# Tuning a nanobody against a PadR-family regulator

The target is a bacterial transcription regulator PadR N-terminal domain-containing protein.

Target sequence: MEHQELLSGFIRPHVLHHAAEGNLYGNWMIEELAHHGYRISPGTLYPMLHAMERKGYLTSRVERAGRSQRRIYRATPYGMEALTMAREKIRELFHEVAPEDRGA

Starting nanobody, numbered sequentially along the chain: EVQLVESGGGVVQPGGSLRLSCAASGFTISSNIMYWYRQAAGIERELIAAITRVGTTYYVDSVKGRFTISRDNSENTMYLQMNSLRAEDTGLYYCARIRPNAPPRDVDTGRGLSWGQGTLVTVSS

Computed backbone of the complex, before any changes:
């Protein structure tokens, strides 16, 4: 919880990773991020997902769930390209800031 | 001056295979995200596969595991290997790239894409 402003920079790569693996639901993503120690409200996450869709990283569709509707997201080809590049940068950063862990 | 030419379409039985080619001229295939779309009669073109500039591949669920996109940068050509073909795979197959200066989100709508002429695939019987 402490230092959340600094660490929130990792939320979008998490989102993109899961959207590349399969269907991404906003409520599920809130719970998944919480398991990683990121506390994010629906009022913050859903605008972030919308912005990522506007920028071309995600696409979405509305799916019926009984009497209600939910929006599901998937990574686009542009998003998958961005994720591949992000993974390379994360690997480089890990090497620089935590070199002893690489040896294990 | 920019051209995309699809080839390799034909008539095939269900369960059969075809390999489509997309020969590009006027631009470098590896400097673009390249897409395959298909169009059944009376339906809008739909994205089915893509290969990114860094080589990452993308497939829609209906073709995943059956179709394989690849490219040969030395020949400036993209390929679509189609296995386990089904009647619902019948249609015109187009290769495409996003036009220079078009926003990336236009790919989802088909706007902002440069298209080839298409190659017909018929899966009959």

Every structure and outcome here is a computed prediction, and no binding was measured.

## Contacts across the three CDRs

Q: Nanobody Y35 rests on target P77, R53 forms a salt bridge and a backbone hydrogen bond with target E81, and R105 lies against target R54. What do Y35I, R53N and R105Y do together?

A: The variant is predicted to bind far worse than its parent, the starting design, and cannot be placed reliably on the target. Losing the salt bridge may contribute, but the three effects cannot be separated.

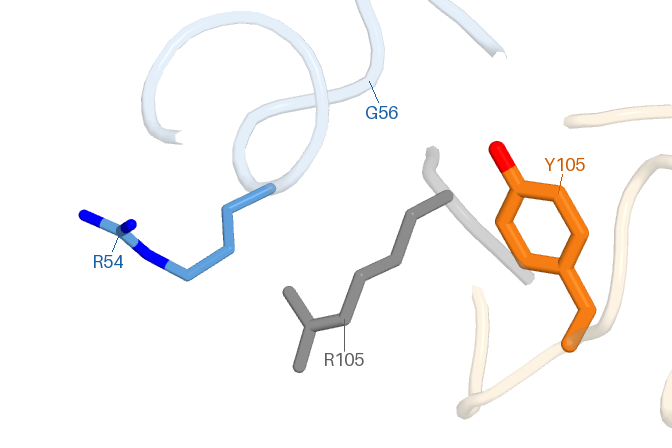
R105Y overlaid on the parent's pose, with the old side chain gray, the new one orange, and target R54 and G56 blue. The close-ups each come from a single predicted structure, whose polar contacts are dashed; some don't hold up in repeat predictions, and the text doesn't count them.

Q: V54 in CDR2 touches target T84. How does V54D fare?

A: It is a much poorer predicted binder, with no dependable binding mode. A carboxylate here may be repelled by nearby target E81.

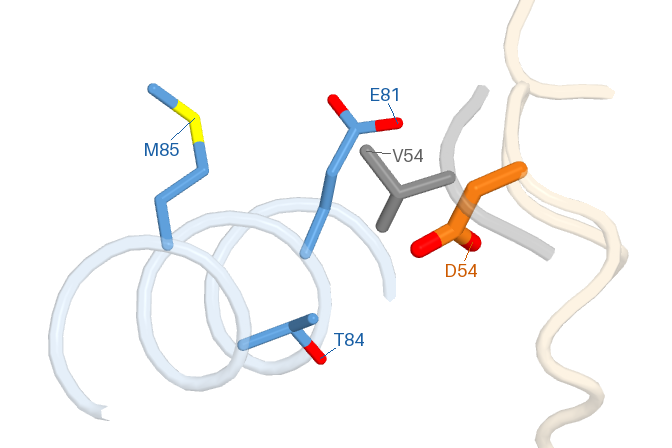
V54D with target E81, T84 and M85.

## CDR3 and its surroundings

Q: D108 in CDR3 hydrogen-bonds to target T59. What follows from D108M?

A: This mutation is predicted to strengthen binding, and the variant becomes the parent. Methionine lies against target T59 and T76, suggesting that nonpolar contact with these threonines is worth more than the hydrogen bond.

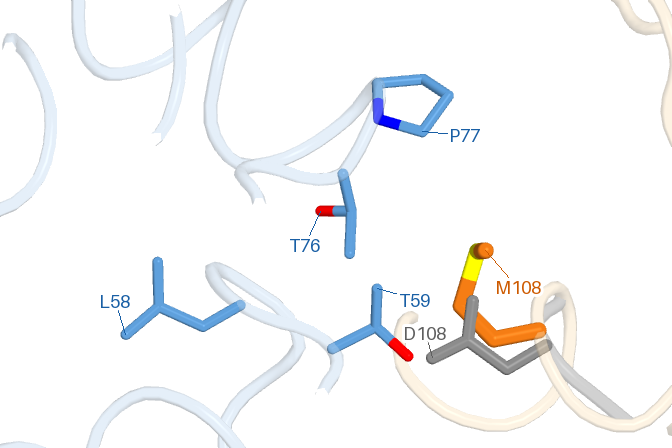
D108M with target L58, T59, T76 and P77.

Q: A102 in CDR3 has no lasting contact with the target. Does A102Y change anything?

A: Predicted binding is about the same, so the parent stays. The larger side chain finds no steady partner either.

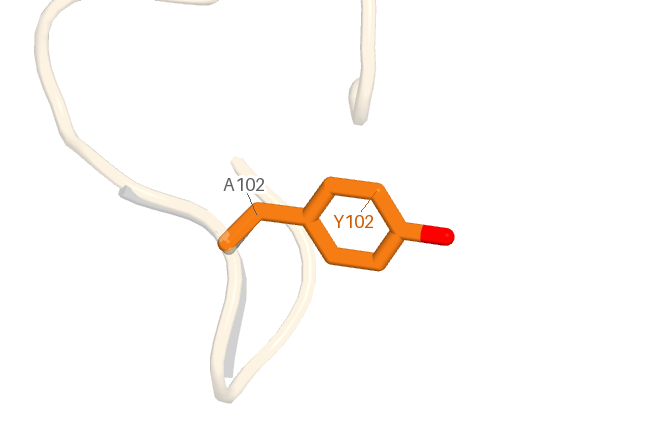
A102Y, with no target residue close enough to draw.

Q: Nanobody P104 sits against target Y78. What happens with P104F?

A: The variant underperforms badly in silico, and its placement is uncertain. Proline's compact, rigid ring may shape the loop to fit beside target Y78.

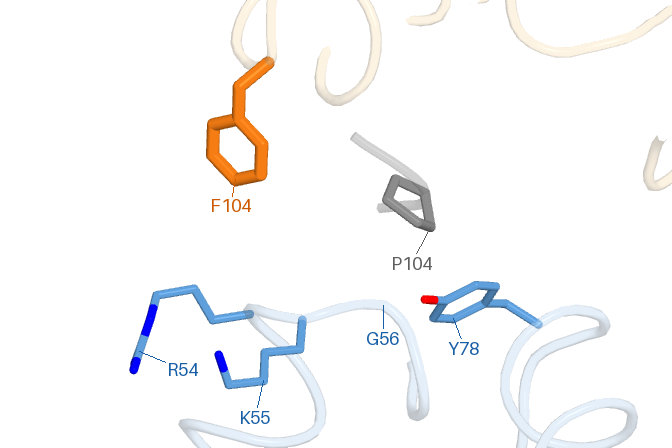
P104F overlaid on the parent's pose, with target R54, K55, G56 and Y78.

## CDR2 position 58 and the CDR3 loop

Q: Nanobody Y58 touches target T76, P77 and M80, while N101 and D106 in CDR3 make no steady contact. What comes of Y58W, N101G and D106L?

A: The variant is expected to be a stronger binder, and all three mutations carry forward. W58 keeps target T76 and P77, loses M80, and hydrogen-bonds to the backbone of target A75. That bond, available through the indole NH, is a plausible cause, though the other mutations may contribute.

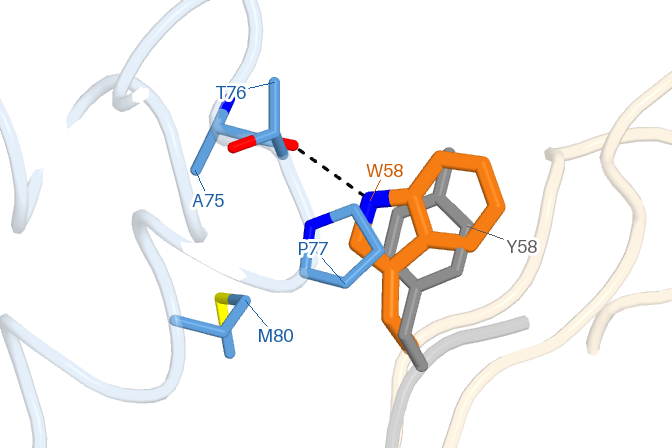
Y58W with target A75, T76, P77 and M80.

Q: G110 in CDR3 has no regular partner on the target. What does G110A do?

A: It outperforms the parent in silico and replaces it. Alanine makes no steady contact either, so contacts do not explain the gain. It might restrict the loop's flexibility.

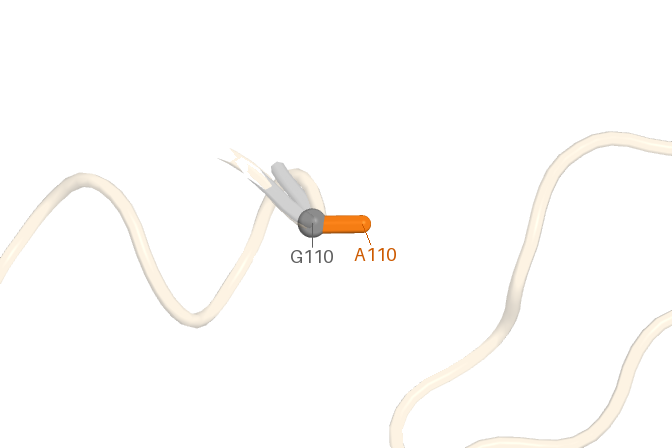
G110A, with no target residue near enough to show.

Q: Nanobody A102 still lacks a steady target contact. How does A102Y fare in this altered CDR3?

A: Predicted binding is again essentially unchanged, and alanine stays. The tyrosine still does not engage the target.

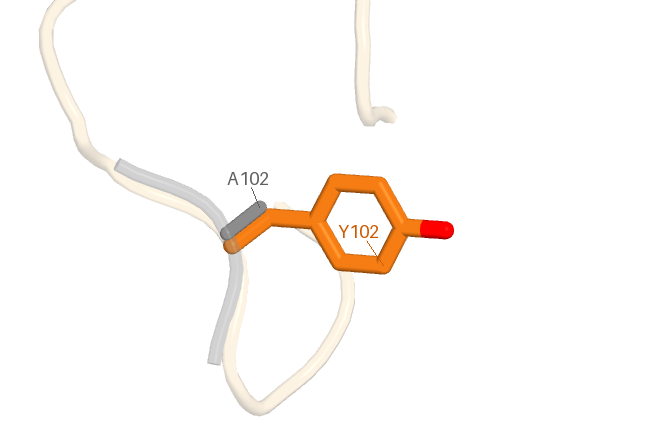
A102Y, with no target residue within drawing range.

Q: Nanobody V54 now touches target E81 and T84, P104 meets target Y78, and R105 meets target R54. What is the effect of V54I, P104G and R105G?

A: Together they are predicted to weaken binding greatly, leaving no trustworthy arrangement of the complex. Adjacent glycines remove contacting side chains and probably loosen CDR3, but the isoleucine could also matter.

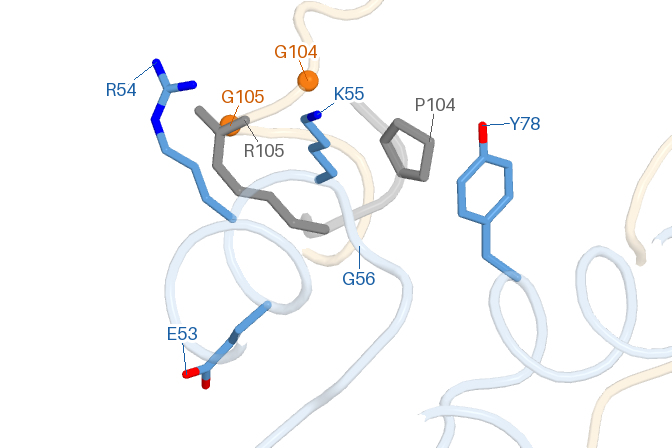
R105G and P104G overlaid on the parent's pose, with target E53, R54, K55, G56 and Y78.

## In and around CDR1 and CDR2

Q: A50 in CDR2 lies against target P77. What about A50E?

A: The variant is expected to be a far weaker binder and has no reliable placement. A long, charged side chain probably fits poorly where a methyl group meets the proline ring.

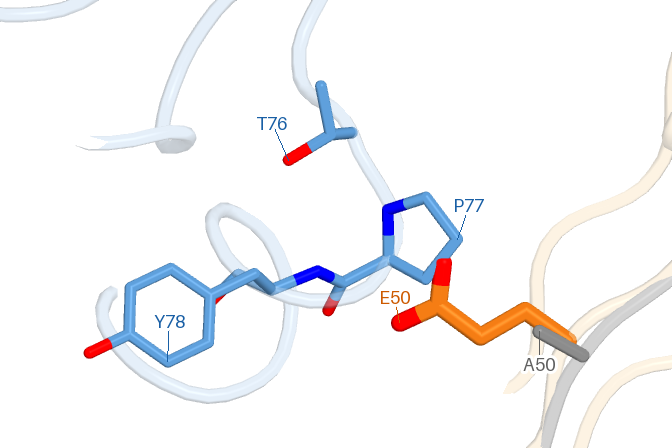
A50E overlaid on the parent's pose, with target T76, P77 and Y78.

Q: S31 in CDR1 makes no consistent target contact. How does S31D compare?

A: It performs about like the parent in silico and is not kept. Aspartate also stays unengaged, which may be why its charge is tolerated.

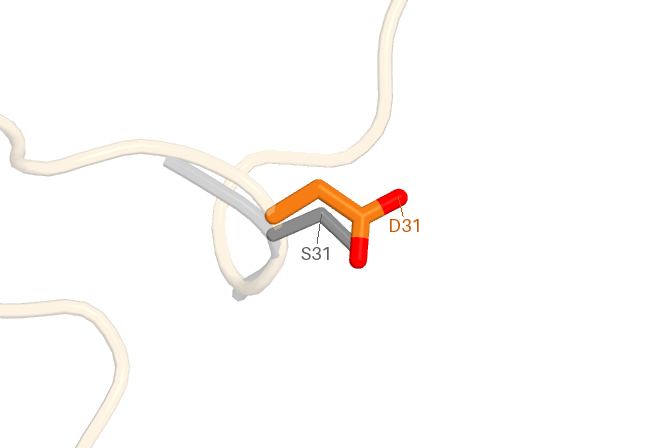
S31D, with no target residue close enough to appear.

Q: T57 in CDR2 only grazes target M80. What does T57L bring?

A: The variant is predicted to bind about as well as the parent, which stays. Leucine likewise only brushes target M80, apparently adding little useful surface.

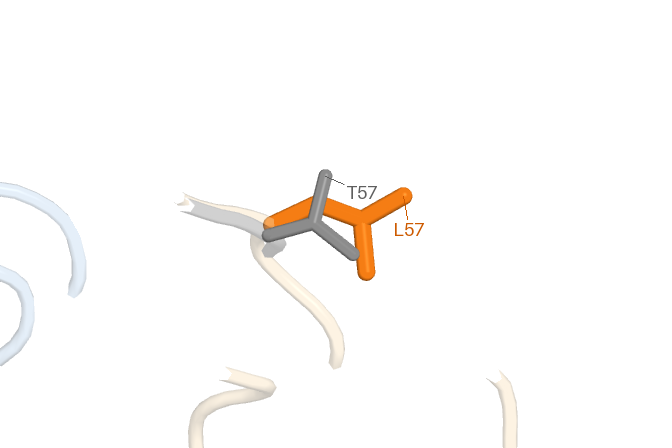
T57L, with no target residue near enough to draw.

Q: Nanobody A50 contacts target P77, V54 contacts target E81 and T84, and R105 contacts target R54. How do A50K, V54T and R105K fare together?

A: The result is a much poorer predicted binder whose position on the target is unresolved. Lysine may crowd target P77, as proposed for glutamate, but no mutation is isolated here.

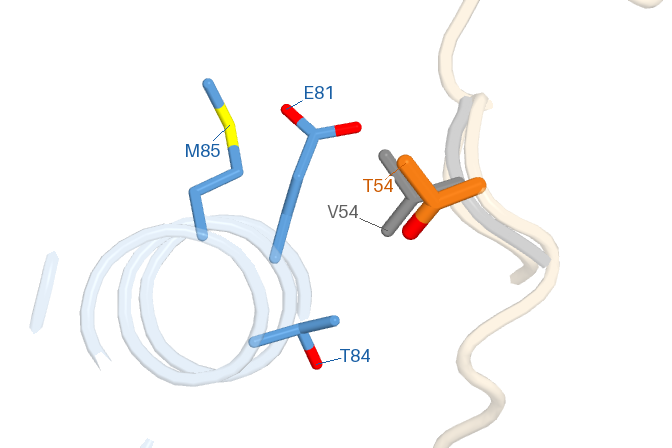
V54T overlaid on the parent's pose, with target E81, T84 and M85.

Q: T52 in CDR2 sits against target E81. What results from T52Y?

A: It is predicted to weaken binding sharply, and no convincing complex emerges. The aromatic ring is probably too large for the space beside the target helix.

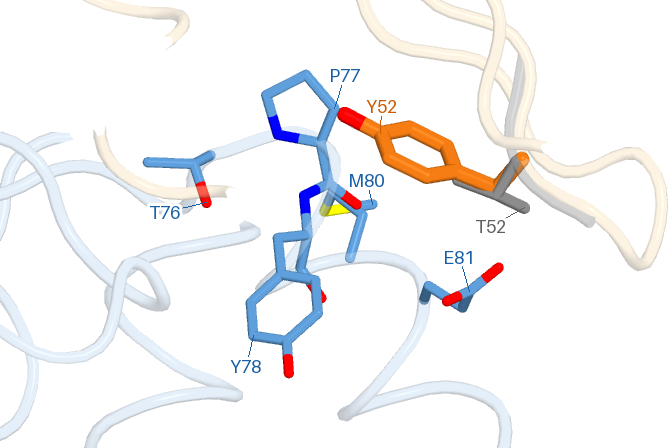
T52Y overlaid on the parent's pose, with target T76, P77, Y78, M80 and E81.

Q: Nanobody I33 touches target Y78 and E81, W58 engages target A75, T76 and P77, and M108 meets target T59 and T76. What happens with I33H, W58S and M108H?

A: The variant is predicted to bind far worse, with no clear docking position. Three largely nonpolar contact residues become more polar, which likely erodes the fit, though each one's share is unknown.

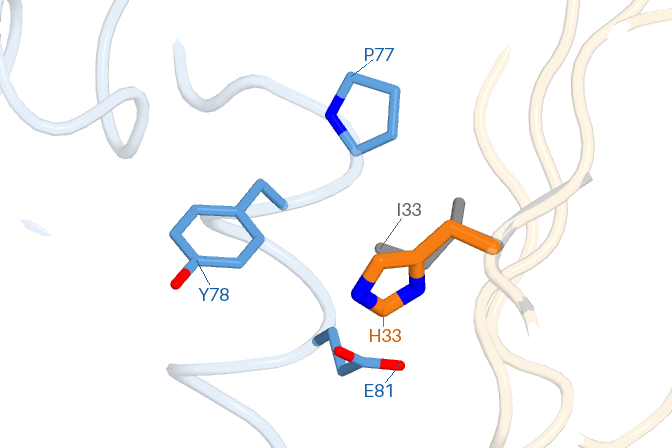
I33H overlaid on the parent's pose, with target P77, Y78 and E81.

Q: T56 in CDR2 touches target M80 and hydrogen-bonds to target T84. What does T56L do?

A: It underperforms in silico, so the parent stays. Leucine keeps the contact with target M80 but cannot form the hydrogen bond, a likely cost. The wider interface also shifts. Nanobody T52 gains contact with target P77, W58 reaches target M80, and Y59 makes a backbone hydrogen bond to target R74. Meanwhile, nanobody L47 loses target P77 and V54 loses target T84.

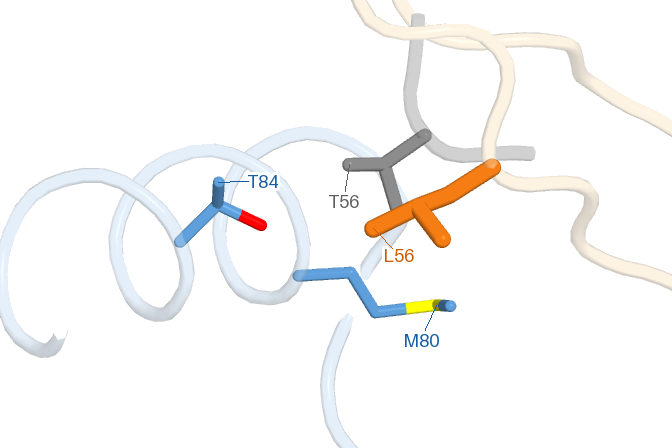
T56L with target M80 and T84.

## The whole interface

The best design carries Y58W, N101G, D106L, D108M and G110A, and is predicted to bind far better than the starting nanobody, with a confidently modelled interface.

Final sequence: EVQLVESGGGVVQPGGSLRLSCAASGFTISSNIMYWYRQAAGIERELIAAITRVGTTWYVDSVKGRFTISRDNSENTMYLQMNSLRAEDTGLYYCARIRPGAPPRLVMTARGLSWGQGTLVTVSS

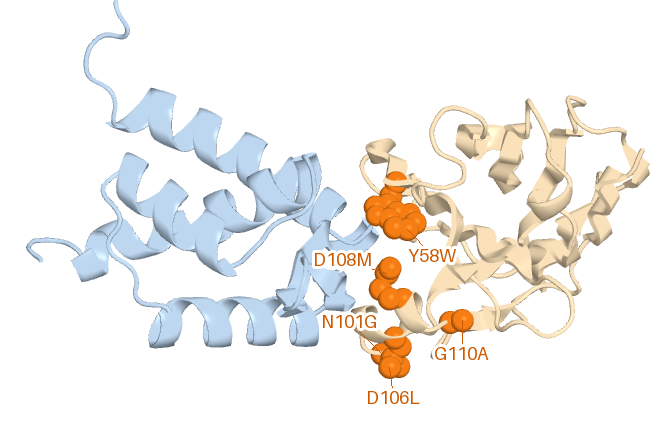
The final complex, with the target pale blue, the nanobody pale orange, and side chains that differ from the start as orange spheres.

The predictions favor a close, largely nonpolar fit around target P77, supplied by nanobody Y35, L47, a small A50 and W58. The tryptophan also bonds to the backbone of target A75, although its benefit is seen only alongside two other mutations. Nearby, target T59 and T76 favor methionine over aspartate at nanobody position 108.

Along the target helix, nanobody I33 and a compact P104 cover target Y78. Target E81 pairs with the nanobody's positive R53, flanked by the modest, uncharged T52 and V54. Nanobody position 56 appears to want a hydroxyl for target T84. Elsewhere, nanobody R105 lies against target R54, and D61 forms a salt bridge with target R74, despite the like charge of nanobody K64 close by.

The predictions argue against long, charged side chains at nanobody position 50, an acid at 54, aromatic bulk at 52 or 104, and leucine at 56. Positions without steady target contact are more forgiving, and one of them, 110, favors alanine over glycine.